Mutational analysis of a nanobody designed against a YbjN domain protein

The nanobody covered a surface of strands and loops on a YbjN domain-containing protein from Dermabacteraceae, where nonpolar side chains lay among arginines and acidic residues. All structures and effects on binding were computed predictions, not measurements.

Target sequence: MPNGHSHDAAPAGNKLTIERLEESLERLGYAFVEDDDTPNVLRARFDHYPFTFAVAGEHSHILVVRGRWDELLSVQQKLEATRLCNHWNMERMWPKVYVRRENDSALGVYGELVFDYYYGVSDEAIDRAITCALSTTVAFFSSLSSQVSDQDEADT

Starting nanobody: QVQLQESGGGLVQPGGSLRLSCAASGDLRRVVSVGWYRQAPGHQRELVAVKSQGSYTKYTESVKGRFTISRDNARKMVYLQMNSLKPEDTAVYYCNAKKLTARDDFGGDEDYWGQGTQVTVSS

Predicted complex (target, then binder):
Amino acid sequence: MPNGHSHDAAPAGNKLTIERLEESLERLGYAFVEDDDTPNVLRARFDHYPFTFAVAGEHSHILVVRGRWDELLSVQQKLEATRLCNHWNMERMWPKVYVRRENDSALGVYGELVFDYYYGVSDEAIDRAITCALSTTVAFFSSLSSQVSDQDEADT
Amino acid sequence: QVQLQESGGGLVQPGGSLRLSCAASGDLRRVVSVGWYRQAPGHQRELVAVKSQGSYTKYTESVKGRFTISRDNARKMVYLQMNSLKPEDTAVYYCNAKKLTARDDFGGDEDYWGQGTQVTVSS
Repeated sequence: MPNGHSHDAAPAGNKLTIERLEESLERLGYAFVEDDDTPNVLRARFDHYPFTFAVAGEHSHILVVRGRWDELLSVQQKLEATRLCNHWNMERMWPKVYVRRENDSALGVYGELVFDYYYGVSDEAIDRAITCALSTTVAFFSSLSSQVSDQDEADT
Repeated sequence: QVQLQESGGGLVQPGGSLRLSCAASGDLRRVVSVGWYRQAPGHQRELVAVKSQGSYTKYTESVKGRFTISRDNARKMVYLQMNSLKPEDTAVYYCNAKKLTARDDFGGDEDYWGQGTQVTVSS
């Protein structure tokens, strides 16, 4: 344990909670489910892409919104997929995008936003965070789908 | 549990129109997409149209421009407007809803189906 660190409770006010995240999704009219295996994680699907919404951090103060592209790439596409993700990250503010090996033969592509609400967060800010994360991540996936399609056409 | 009941099928001449309706009931809170599938004799069931939460709508190529999926959330109805019908559209049409599961698998949605409604396009 680091010595000298404060043991103060999280600031009073509008703390992020999983219940408030659920309420936000309900206000926005979005269907979701609680994850079976992982507490403080909600699962959903938007525009056919799987998404998760998580409350994380030692003080339950971090909102993580993560989407996965609905297709899998072969591991032989890793360098090109990484280049596409780097290009997006360099040119766009949101989301953070990356590839991840899913198994011996396949890569997944992800978009992710992370928000730090240590000092609390309003309902309106939660709603905006969710809609921003969804819209920017779907925009990335749409861009990715278009670029992969162009590669297929070049090969024919 | 989700229950789906189709209606509006029938016999129509080529070039005609039909509107299929699907009444949804039960626990709809976790339904993330609705759609229409069809199955002709001797063929596998195929996607016709799907509408997912967000802005995603997809049609199979053979019906693009002729069919329109829509939904009325207040009435818990899903519709398929079918215009410019052709004999190859003859099939049983099934309403579908996909409900999220609590599993961690991204492909783990539950499918619910109606009983189907016959559409026959005869020359």

Numbering ran sequentially along each chain, without an antibody scheme. Each variant was made from the baseline, the best nanobody up to that point. Residues belong to the nanobody unless assigned to the target.

1. In CDR2, p.Ser52Thr/p.Gln53Gly replaced a serine that grazed target Asp47 and a glutamine that packed against target Tyr30, Ala31 and Phe46. Gln53 also hydrogen-bonded to the target backbone at Ala31, Arg45 and Asp47. The predicted effect was weaker binding. The variant could not be placed reliably. Loss of the glutamine side chain was a plausible cause, although neither mutation was tested alone.

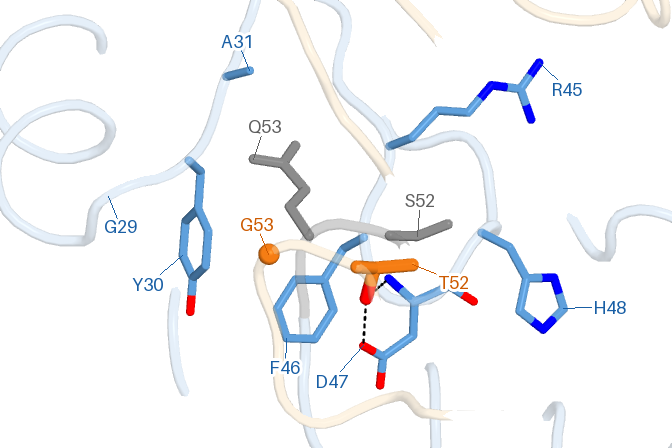
The p.Ser52Thr/p.Gln53Gly site near target Tyr30, Ala31, Arg45, Phe46 and Asp47, with old side chains gray, new ones orange and target residues blue. In every panel, a dashed line is a polar contact in that particular model; the description keeps to bonds found in a majority of the models.

2. The mutations p.Val32Leu/p.Asp104Ser changed a CDR1 valine in faint contact with target Ala31 and Arg45, and a CDR3 aspartate just reaching target Arg43. When they were applied, binding was expected to weaken. No dependable binding geometry emerged, and the slight original contacts did not explain the loss.

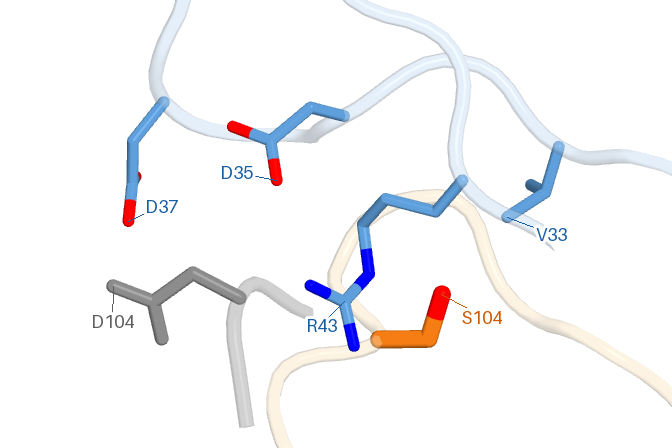
The p.Asp104Ser site, overlaid on the baseline pose, with target Val33, Asp35, Asp37 and Arg43.

3. In p.Arg30Met/p.Ser55His, the original CDR1 arginine rested on target Val33, and the CDR2 serine hydrogen-bonded through its backbone to target Asp47. Following these mutations, the target was predicted to be bound less well than by the baseline. The new contacts were uncertain. Either the lost charge or the added bulk of histidine could have been responsible.

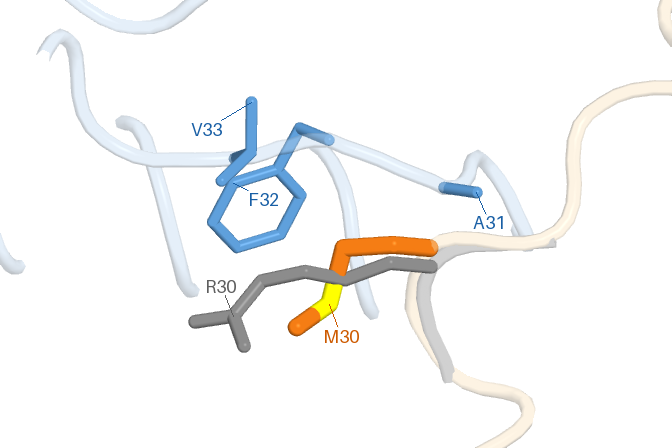
The p.Arg30Met site with target Ala31, Phe32 and Val33.

4. The pair p.Gly54Lys/p.Phe106Ile altered a CDR2 glycine that skimmed target Asp47 and a CDR3 phenylalanine lying against target Arg68. Applied to the baseline, it disfavored modelled binding. No clear pose resulted. Lysine may have restricted a loop shape open to glycine, or isoleucine may have suited the arginine less than a flat ring did.

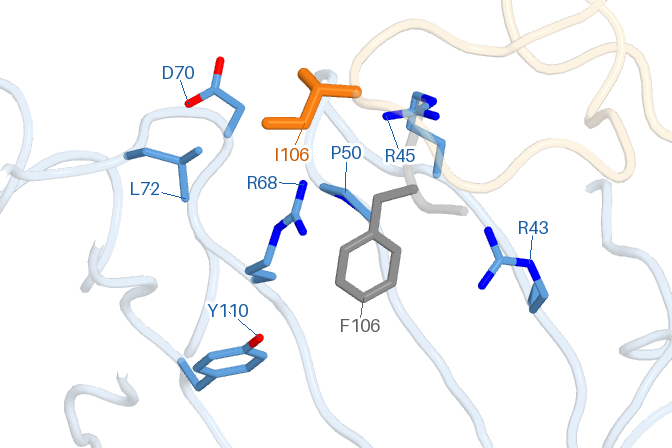
The p.Phe106Ile site, overlaid on the baseline pose, with target Pro50, Arg68, Asp70 and Leu72.

5. Within CDR1, p.Arg30Thr/p.Val32Tyr replaced the arginine on target Val33 and the valine that brushed target Ala31 and Arg45. The predicted effect was stronger binding, and this variant became the baseline. Thr30 kept the contact with target Val33, Tyr32 packed against target Arg45, and the Asp105 backbone gained a hydrogen bond to target Arg68. Aromatic rings pair well with arginine's flat, positive end group, which suggested a role for Tyr32, though the two mutations were not separated.

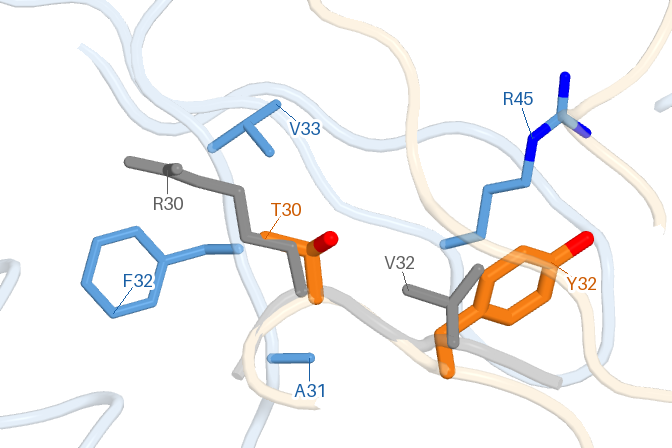
The p.Arg30Thr/p.Val32Tyr sites with target Ala31, Phe32, Val33 and Arg45.

6. The mutations p.Gln53Trp/p.Leu100Glu/p.Phe106Val spanned CDR2 and CDR3. Gln53 lay against target Tyr30, Ala31 and Phe46; Leu100 against target Ala31, Phe32, Val33, Ala44 and Arg45; and Phe106 against target Arg68, Asp70 and Leu72. With all three replaced, binding was expected to weaken greatly. The nanobody had no well-defined position. Lost glutamine hydrogen bonds, a charge on a largely nonpolar patch and a missing aromatic ring were all possible causes.

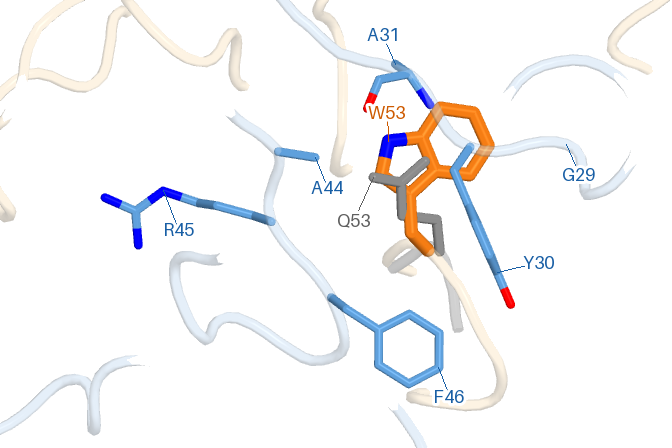
The p.Gln53Trp site with target Tyr30, Ala31, Arg45 and Phe46.

7. The single mutation p.Arg103Gln changed a CDR3 arginine that only grazed target Asp36 and Arg43. Afterward, the target was predicted to be bound about as well as by the baseline, which was retained. Glutamine made the same marginal contacts, suggesting that the positive charge contributed little.

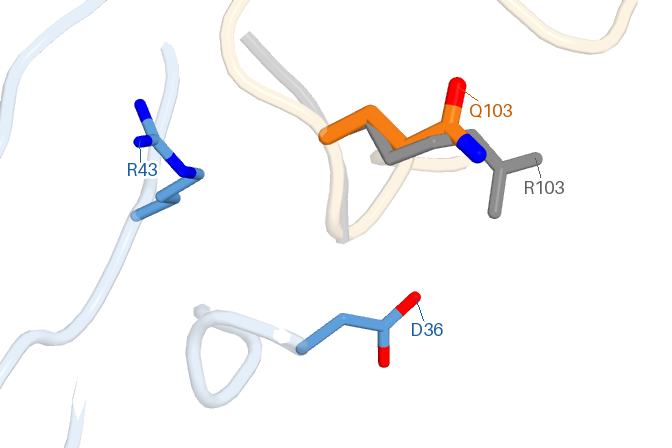
The p.Arg103Gln site with target Asp36 and Arg43.

8. In CDR3, p.Ala102Gly removed the methyl group of an alanine that packed against target Asp36 and shared a backbone-to-backbone hydrogen bond with it. Applied to the baseline, the mutation favored computed binding and was carried forward. Gly102 lost the packing but kept the hydrogen bond. Its greater backbone freedom may have let the loop settle with less strain.

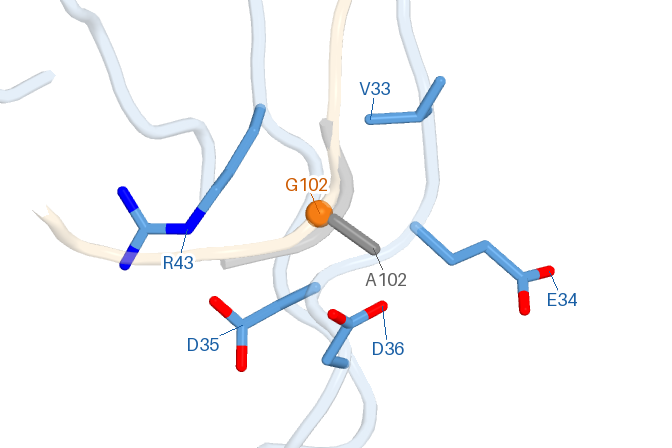
The p.Ala102Gly site with target Val33, Glu34, Asp35, Asp36 and Arg43.

9. The neighboring mutation p.Thr101Arg replaced a threonine in light contact with target Val33 and Arg43. The predicted effect was neither stronger nor weaker binding, and the baseline stood. Arg101 remained equally peripheral. Arg103 gained a salt bridge to target Asp36, Asp104 lost its packing and salt bridge with target Arg43, and the Asp105 backbone hydrogen bond moved from target Arg68 to target Arg45. These shifts may have offset one another.

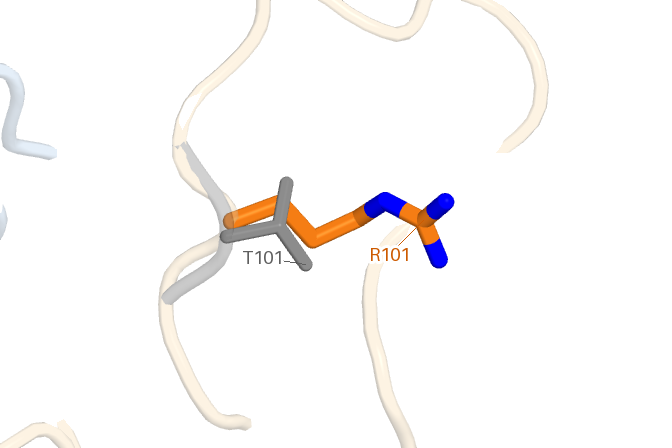
The p.Thr101Arg site, with no target residue near enough to be drawn.

10. The mutation p.Tyr32Lys replaced the CDR1 ring lying on target Arg45. When it was applied, binding was expected to weaken sharply. No reliable arrangement of the complex was found. Lysine probably both removed a favorable aromatic surface and set one positive charge beside another.

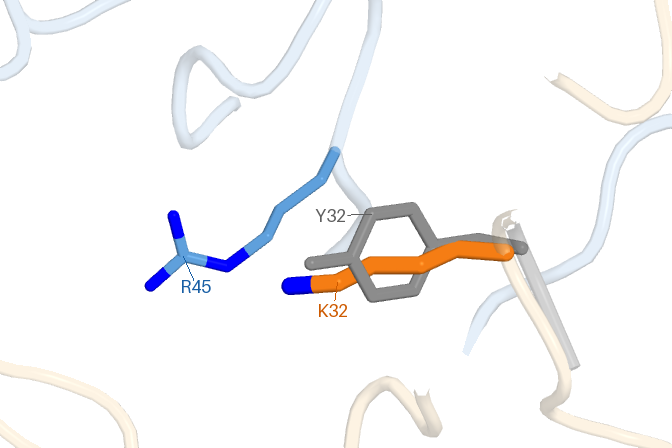
The p.Tyr32Lys site, overlaid on the baseline pose, with target Arg45.

11. In p.Tyr32Ile, the same tyrosine on target Arg45 became an uncharged, branched residue. Following this mutation, the target was predicted to be bound far less well than by the baseline. Ile32 still packed against target Arg45, while Arg29 lost a hydrogen bond to the backbone of target Phe32. Nonpolar contact alone thus appeared insufficient, pointing to a need for tyrosine's ring or hydroxyl.

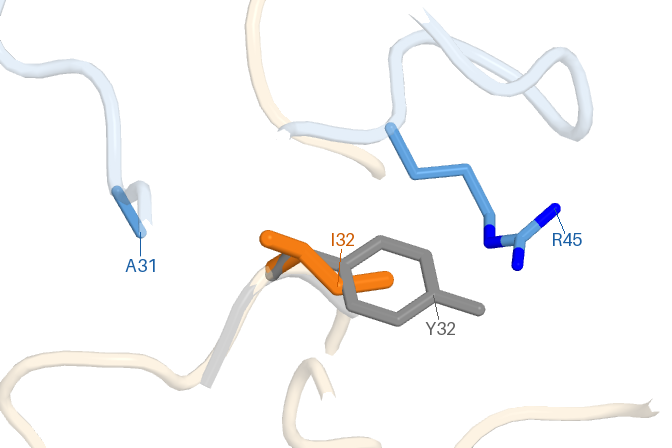
The p.Tyr32Ile site with target Ala31 and Arg45.

12. The CDR3 mutation p.Asp109Thr replaced an aspartate that formed a salt bridge with target Arg45. Applied to the baseline, it strongly disfavored modelled binding. Thr109 scarcely reached the arginine. The Arg29 hydrogen bond to target Phe32 disappeared, as did the packing of Gln53 against target Phe46 and of Asp104 against target Arg43. New hydrogen bonds from Ser52 to target Asp47 and from the Phe106 backbone to target Arg45 did not compensate. The charge pair probably helped to position the wider interface.

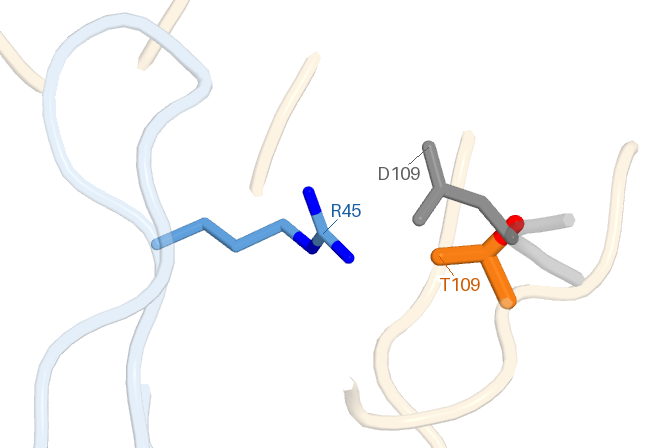
The p.Asp109Thr site with target Arg45.

13. The combination p.Gln53Trp/p.Gly102Gln/p.Asp105Gln changed three hydrogen-bonding residues. Gln53 bonded to the target backbone at Ala31 and Arg45, while the Gly102 and Asp105 backbones bonded to target Asp36 and Arg68, respectively. The predicted effect was much weaker binding. The pose was unresolved. Tryptophan may have been too bulky for the glutamine's site, consistent with variant 6, but it was never tested alone.

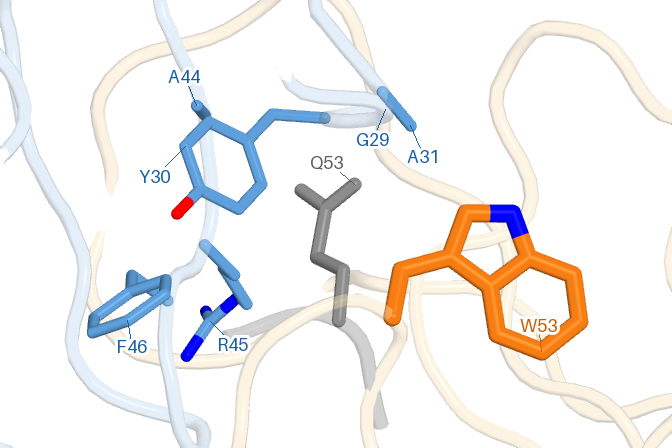
The p.Gln53Trp site with target Gly29, Tyr30, Ala31, Ala44, Arg45 and Phe46.

14. In p.Ser52Ala/p.Thr101Arg/p.Arg103Lys, the original serine had no consistent target contact, the threonine brushed target Val33 and Arg43, and the arginine brushed target Asp36 and Arg43. When these mutations were applied, binding was expected to strengthen, and all three entered the baseline. The new residues were just as peripheral. Arg29 and Asp105 lost their hydrogen bonds to target Phe32 and Arg68, respectively, and Asp104 lost its packing against target Arg43, so the contacts did not explain the gain. Because p.Thr101Arg alone had been neutral, the benefit presumably required at least one of the other mutations.

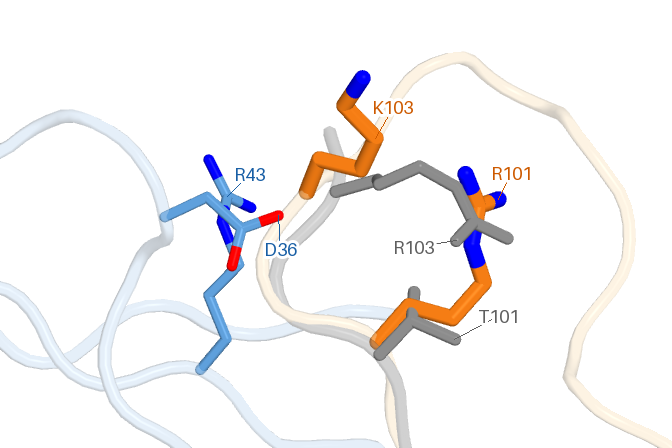
The p.Thr101Arg/p.Arg103Lys sites with target Asp36 and Arg43.

15. The pair p.Thr30Ile/p.Leu100Phe enlarged the threonine on target Val33 and the leucine seated among target Ala31, Phe32, Val33, Ala44 and Arg45. Following these mutations, the target was predicted to be bound much less well than by the baseline. No trustworthy placement was obtained. Phenylalanine may have overfilled the leucine's site, though an effect of Ile30 could not be excluded.

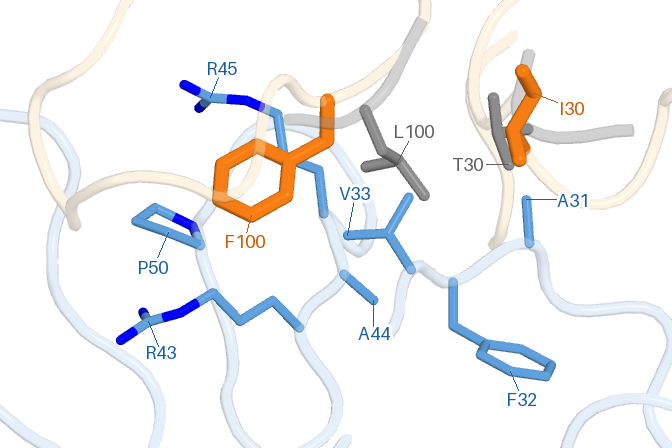
The p.Thr30Ile/p.Leu100Phe sites with target Ala31, Phe32, Val33, Ala44 and Arg45.

16. In CDR1, p.Val31Trp replaced a valine that only just met target Ala31. Applied to the baseline, it strongly disfavored computed binding. Trp31 made the same slight contact, and the Tyr56 backbone gained a hydrogen bond to target Asp47. These contacts did not account for the loss, although the large ring may have disturbed the loop carrying Tyr32.

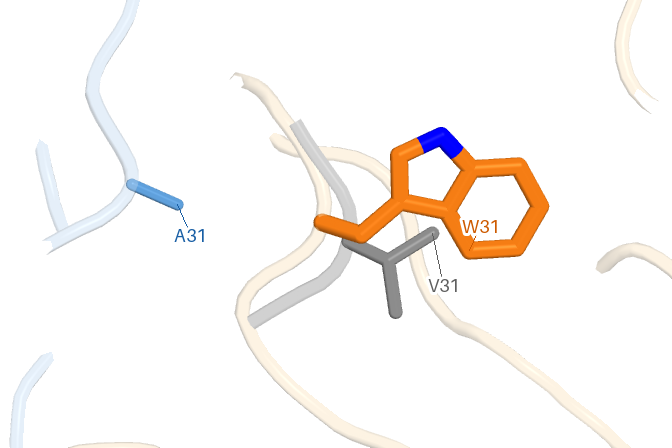
The p.Val31Trp site with target Ala31.

The best design was variant 14, which carried p.Arg30Thr/p.Val32Tyr/p.Ser52Ala/p.Thr101Arg/p.Ala102Gly/p.Arg103Lys. It was predicted to bind far better than the starting nanobody, and its interface was modelled with confidence.

Final nanobody: QVQLQESGGGLVQPGGSLRLSCAASGDLRTVYSVGWYRQAPGHQRELVAVKAQGSYTKYTESVKGRFTISRDNARKMVYLQMNSLKPEDTAVYYCNAKKLRGKDDFGGDEDYWGQGTQVTVSS

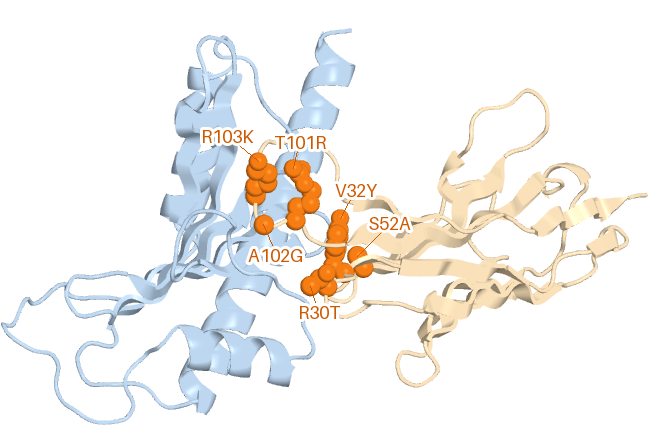
The whole final complex, with the target pale blue, the nanobody pale orange and side chains that differ from the start as orange spheres.

Overall, the predictions favored a binder that met target Arg45 with both a tyrosine at position 32 and an aspartate at 109, the two preferences best supported by single replacements of contacting side chains. Glycine was preferred to alanine at 102, where the backbone bonded to target Asp36. Contacts and combined mutations more tentatively supported glutamine at 53 to hydrogen-bond with the target backbone, leucine at 100 for the nonpolar patch, and phenylalanine at 106 against target Arg68 and Leu72. The interface was completed by Thr30 on target Val33, Tyr56 on target Asp47 and His48, and Asp104, which lay on target Pro50 and formed a salt bridge with target Arg68. Positions 101 and 103 tolerated the polar replacements tried. The predictions argued against lysine or isoleucine at 32, removal of the charge at 109 and tryptophan at 31 and, less certainly, against glycine or tryptophan at 53 and charge or extra bulk at 100.